# Minibinder designs against a putative Se/S carrier protein-like domain

The target is the putative Se/S carrier protein-like domain-containing protein from Eubacteriales.

Target sequence: MEACYYLLTFDRSQSALSAERVLRPRVPVQVMPTLRQLSVSCGISLRVEREHYPALAAALRDALLSPEEYRLYYVDHTQIKEMKEG

Starting binder sequence: GRPVSPEMRARLRRSFAERYAEFQARFGDLPVPPEPYIASMIEMFSLLAEDYPGKTEDEVLEILLARQ

Folding the sequences together gives this model.
Amino acid sequence: MEACYYLLTFDRSQSALSAERVLRPRVPVQVMPTLRQLSVSCGISLRVEREHYPALAAALRDALLSPEEYRLYYVDHTQIKEMKEG
Amino acid sequence: GRPVSPEMRARLRRSFAERYAEFQARFGDLPVPPEPYIASMIEMFSLLAEDYPGKTEDEVLEILLARQ
């Protein structure tokens, strides 16, 4: 059974904190180091377990985060795939 | 963000170096190097402290660690 999860990455720590504040009441998130392959931005990311994706998607649809401030990825043991909205 | 005392900054570096090692054990060499992670966590602490102006640095750290 593969371990699969979603990862939100950010350009700035400020954006990561804001996202954590907004998401924590609605969906379980875990702060973790950004994966090395996702070069660039701030060194922390938010992990969301696969089973909580519907709640994450709802929060993102409600525009609780500015789309410019994050990227969303799906991660499994073989790949990291950027998820696009629209 | 709220300024972080030199003593607390050193504590944060030690604490999050230990947490990074836990992630590294789970993910191998996939995470960013430890310095960007630790720097981001210290900045997160500084920003979080602004939300709790009546709390001590120790109390803010407890809140930050509970969010892990």

All structures and binding effects described here are computed, not measured.

## Design 1

The binder edits D29→P/L30→F leave predicted binding about the same. In the binder's loop, P29 meets target H77, and F30 lies against target L35, V75 and T78 to I80. Backbone hydrogen bonds to target R36 and T34 disappear, which may offset the new packing. The starting binder remains the parent sequence.

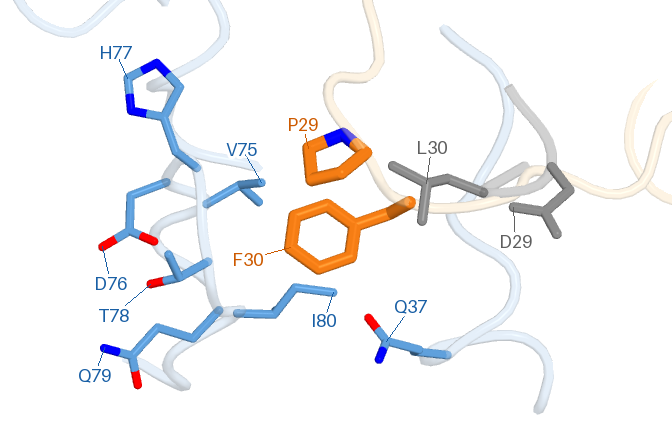
L30→F/D29→P near target V75 to I80, with old side chains gray, new ones orange and target residues blue. Dashes in these pictures mark polar contacts in a single prediction; the discussion ignores those that don't recur across predictions.

## Design 2

With Y37→F/L48→R/D51→S, predicted binding is reduced. In the parent sequence's second helix, Y37 rests on target P33 and I44, L48 grazes target L17, and D51 forms a salt bridge with target R21. The variant cannot be placed reliably, so losing that bridge or the tyrosine hydroxyl is only a possible cause.

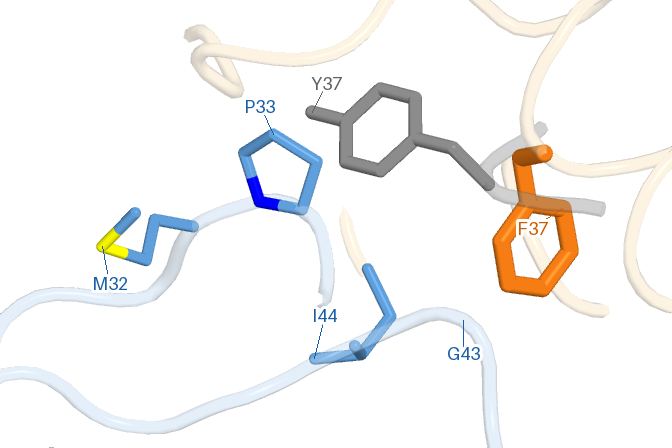
Y37→F beside target P33, G43 and I44.

## Design 3

L30→I/P31→D makes no appreciable difference to predicted binding and is not kept. Binder I30 touches target L35, and binder D31 lies against target R36. The loop again gives up its backbone hydrogen bonds to target R36 and T34, apparently an even trade.

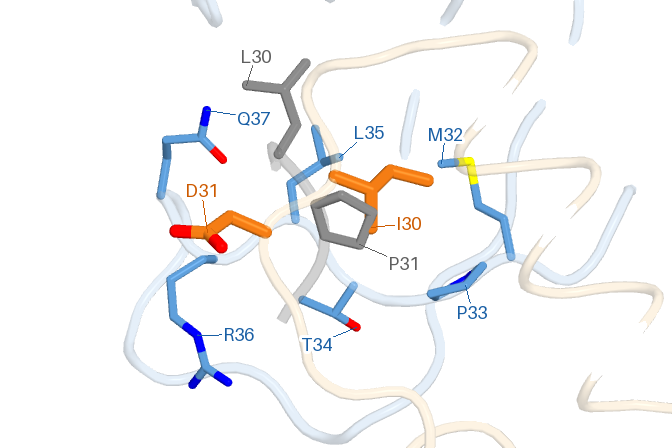
L30→I/P31→D along target M32 to Q37.

## Design 4

The modelled interaction gets weaker with F23→L/P36→L/L48→V. Binder F23, in the first helix, covers target M32 and P33, whereas the other edited residues hardly reach the target. A smaller leucine may cover that nonpolar patch less well, but the variant's placement is too uncertain to tell.

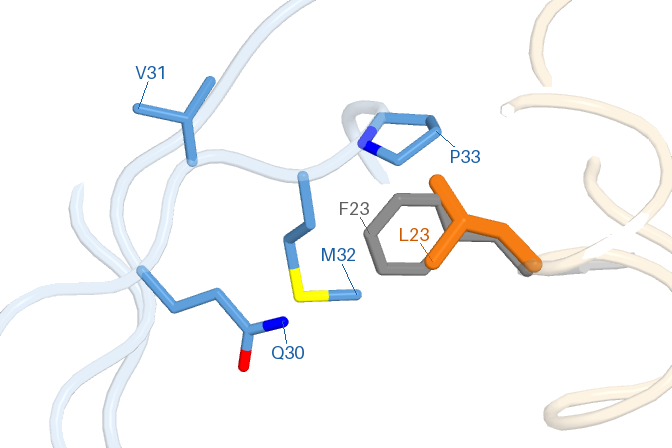
F23→L next to target M32 and P33.

## Design 5

L30→M/Q68→F brings a predicted gain and becomes the parent sequence. Binder M30 keeps the backbone hydrogen bond to target R36 while its side chain reaches target L35. At the binder's C terminus, F68 settles against target V31, which glutamine only brushes. Both edits add nonpolar contact, and either could account for the gain.

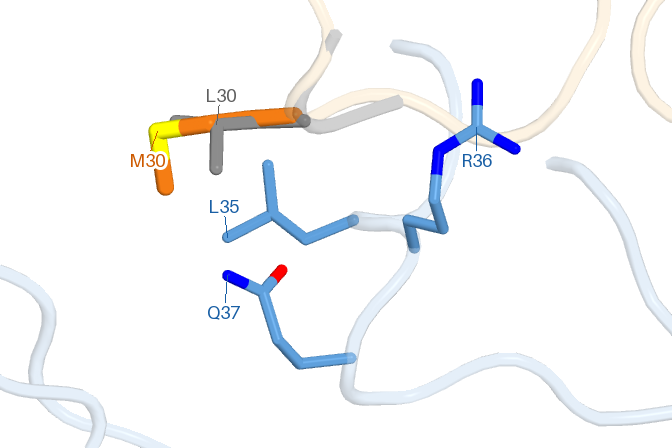
L30→M beside target L35, R36 and Q37.

## Design 6

D29→Y/M30→F gives a predicted loss. Binder Y29 leans on target L35 but lacks the backbone hydrogen bond that D29 makes to target R36. Binder F30 keeps its own backbone bond, while its packing shifts from target L35 to R36 and Q37. Adjacent aromatic rings may suit this loop poorly.

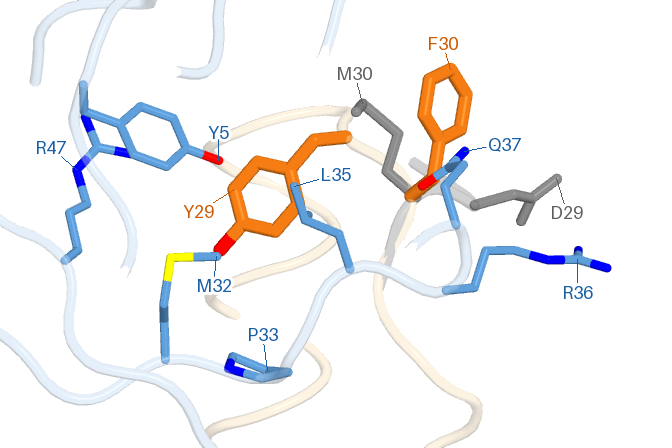
M30→F/D29→Y near target L35, R36 and Q37.

## Design 7

Predicted binding is reduced by M30→S/E43→Y. Binder S30 retains the backbone bond to target R36 but no longer reaches target L35. Binder Y43 still touches target S13, without the hydrogen bond that glutamate provides. Either missing contact could contribute.

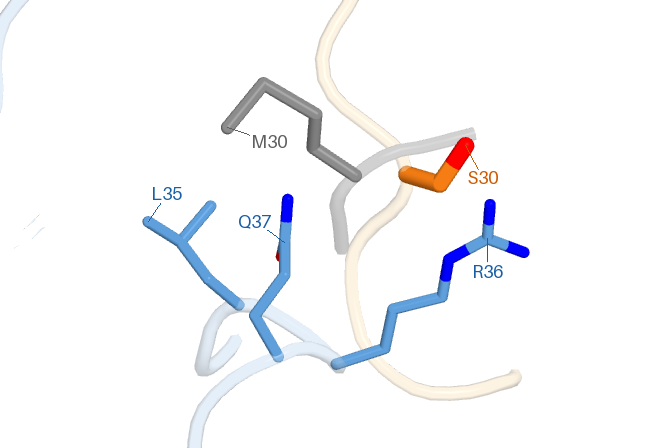
M30→S with target L35, R36 and Q37.

## Design 8

S40→Q/R67→G causes a large predicted loss. In the parent sequence, the small S40 sits against target G43 and I44 and hydrogen bonds to the G43 backbone, while R67 in the third helix pairs with target E20. No dependable complex emerges for the variant. Glutamine may crowd a tight spot, and glycine removes the charge and may loosen the helix.

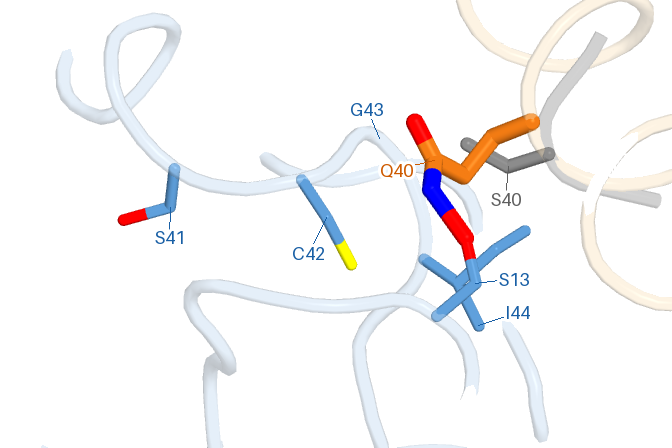
S40→Q near target C42, G43 and I44.

## Design 9

With M44→D/D51→F, the modelled interaction gets much weaker. Binder M44 normally lies against target L17 and I44, nonpolar neighbours among which a carboxylate would probably be costly to bury. Phenylalanine also cannot replace binder D51's salt bridge to target R21. These are inferences from the parent sequence, since the variant's position is unresolved.

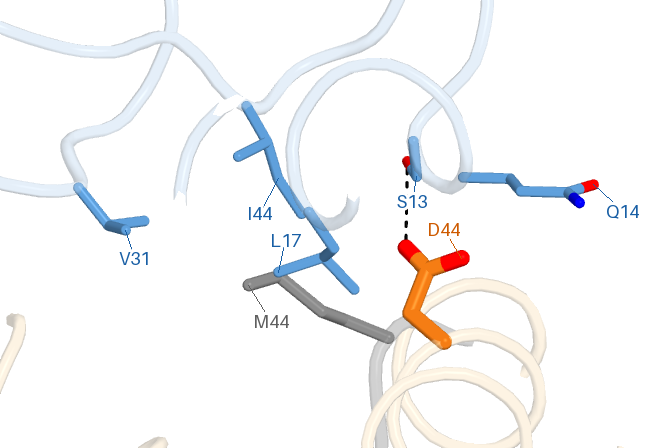
M44→D facing target S13, L17 and I44.

## Design 10

M30→L/P31→L/P36→A produces a large predicted gain, and this design becomes the parent sequence. Binder L30 meets target M1 instead of L35 and keeps its backbone bond to target R36. Binder L31 stays on target P33 but loses proline's backbone bond to target R36, and binder A36 remains marginal to the interface.

Elsewhere, binder R26 gains a salt bridge to target E2, binder F27 also reaches E2, and binder M44 meets target A16. Removing the prolines may let the backbone settle into a closer fit, though no edit is tested alone.

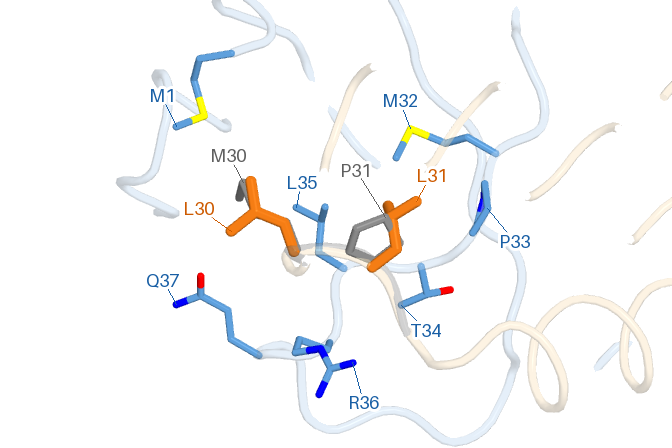
M30→L/P31→L with target M1, P33 and R36.

## Design 11

A predicted loss follows A36→G/M44→F/D51→E. Binder E51 preserves the bridge to target R21, and binder F44 keeps target A16, L17 and I44 but not S13. Binder F68 loses touch with target L17 and E20. The rigid ring at position 44 may disturb its neighbours, or glycine may destabilize the second helix.

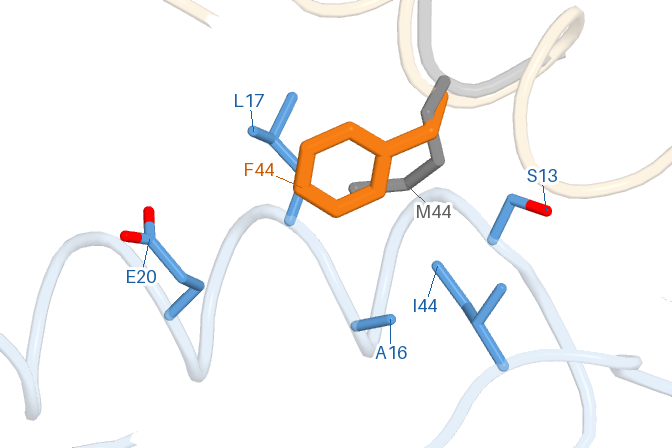
M44→F among target A16, L17 and I44.

## Design 12

Predicted binding is essentially unchanged by L30→F/L47→Y, so the parent sequence stays. Binder F30 keeps leucine's contacts and adds target T78, while binder Y47 holds target Q14 but loses S13. Both positions appear to have room for a ring, with no net benefit from the pair.

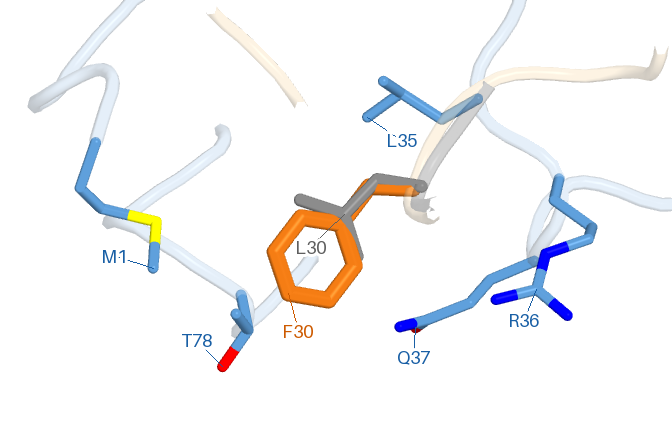
L30→F near target M1, R36 and T78.

## Design 13

R26→Y/L31→N sharply reduces predicted binding. Tyrosine cannot form binder R26's salt bridge to target E2, and asparagine puts a polar amide where binder L31 rests on target P33. Either change could matter, but there is no trustworthy model of this complex to inspect.

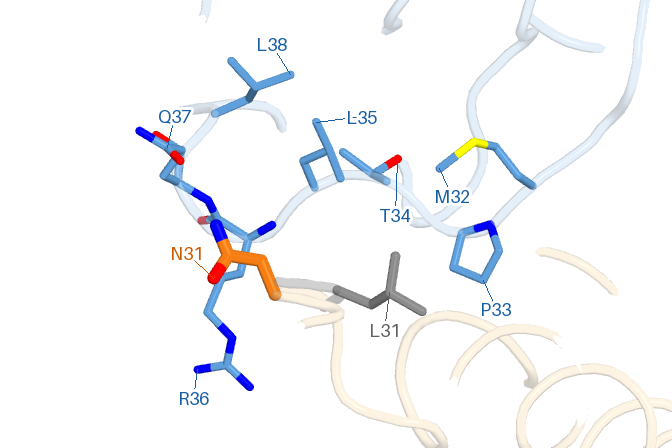
L31→N laid onto the parent sequence's pose, near target P33 to R36.

## Design 14

The edits F23→M/R67→D weaken the modelled interaction. Binder M23 still touches target M32 and P33, and position 67 switches its salt bridge from target E20 to R24. Although this removes a positive charge near target R21 and R24, binder M44 loses target S13 and A16. That looser packing, or the missing aromatic ring, may outweigh the better charge match.

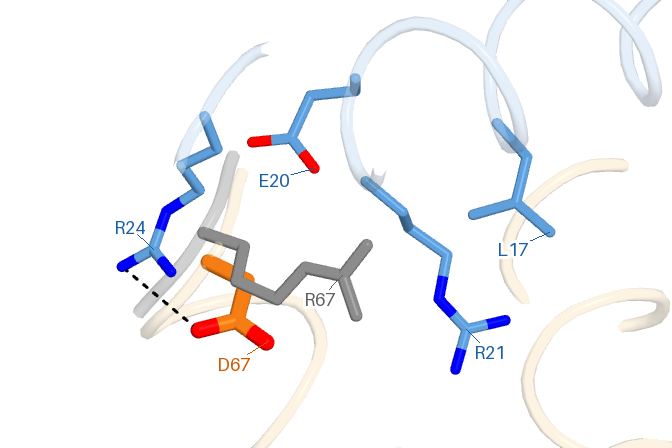
R67→D facing target E20, R21 and R24.

## Design 15

R26→K/L30→F/D51→M leaves the modelled interaction about level and is not carried forward. Binder K26 and M51 still touch target E2 and R21, respectively, but neither forms a salt bridge. Binder F30 keeps leucine's contacts, and binder F27 gains target L35. The bridges therefore seem dispensable here, perhaps because packing compensates.

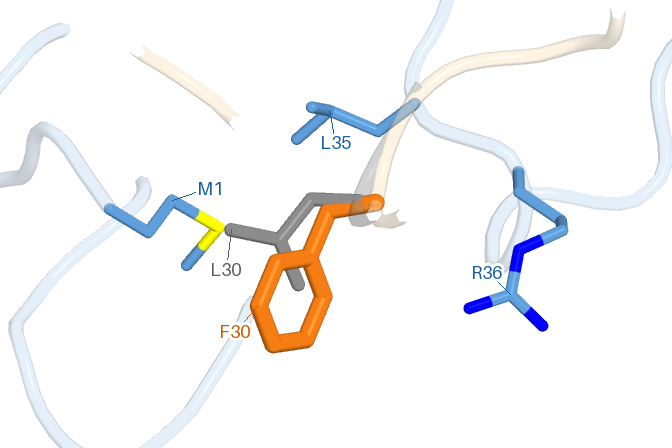
L30→F beside target M1, L35 and R36.

## Design 16

For Y37→H/D51→W, the result is a predicted loss. Binder H37 keeps target P33 and hydrogen bonds to the target G43 backbone, but no longer covers target I44. Binder W51 exchanges the salt bridge for contact with target L17 and R21, while binder F68 loses L17. The smaller ring at 37 or the bulk at 51 may be responsible.

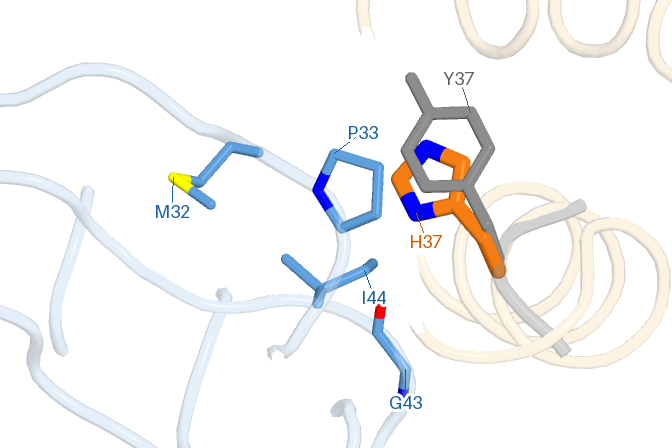
Y37→H next to target P33, G43 and I44.

## Design 17

F27→I/L47→N lowers predicted binding. Binder I27 keeps target M32 but loses E2. The salt bridge from binder R26 to target E2 also goes, as does binder D29's backbone bond to target R36. Binder N47 gains a hydrogen bond to target Q14 but leaves S13, apparently too little compensation.

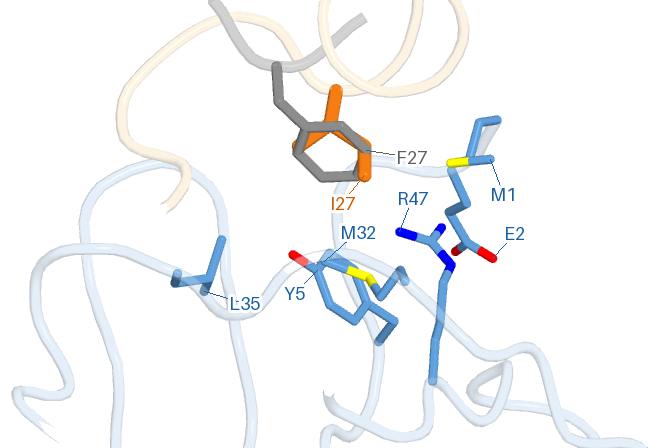
F27→I near target E2, M32 and L35.

## The best design and what the target favors

Design 10 ranks best overall, with predicted binding greatly improved over the start. Its net edits are P31→L/P36→A/Q68→F, since position 30 returns to leucine.

Final binder sequence: GRPVSPEMRARLRRSFAERYAEFQARFGDLLVPPEAYIASMIEMFSLLAEDYPGKTEDEVLEILLARF

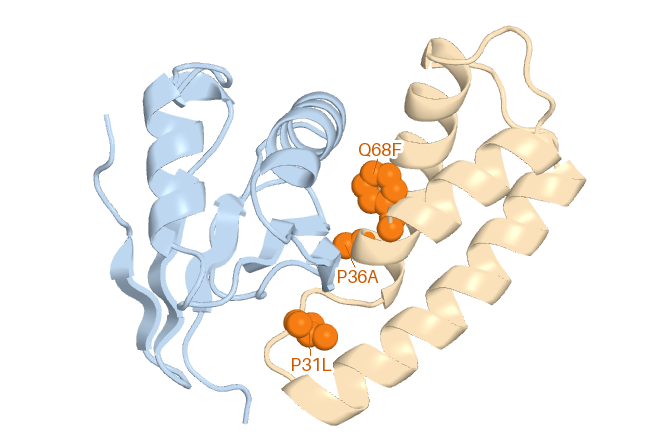
The final complex, with the target pale blue, the binder pale orange and side chains that differ from the start as orange spheres.

Because every design combines edits, preferences at single positions are inferred. The predictions favor broad nonpolar coverage: aromatic binder F23, F27 and Y37 over the target patch of M32, P33 and I44, flexible binder M44 against target A16, L17 and I44, and binder F68 by target L17 and V31.

In the binder, the loop does best with leucine at 31, together with alanine at nearby 36, and with backbone hydrogen bonds to target T34 and R36. Position 30 accepts several hydrophobic side chains.

Around this core, the predictions favor a small binder S40 bonding to target G43, binder E43 bonding to target S13, and positive side chains at binder 26 and 67 facing target E2 and E20. Binder D51 suits target R21, although one design tolerates methionine there.

The changes to avoid in the binder are those that accompany the largest predicted losses: a larger residue at 40 with glycine at 67, a negative charge at 44 with a ring at 51, and an uncharged 26 with a polar 31. Every design that replaces binder F23, F27 or Y37 also has reduced predicted binding.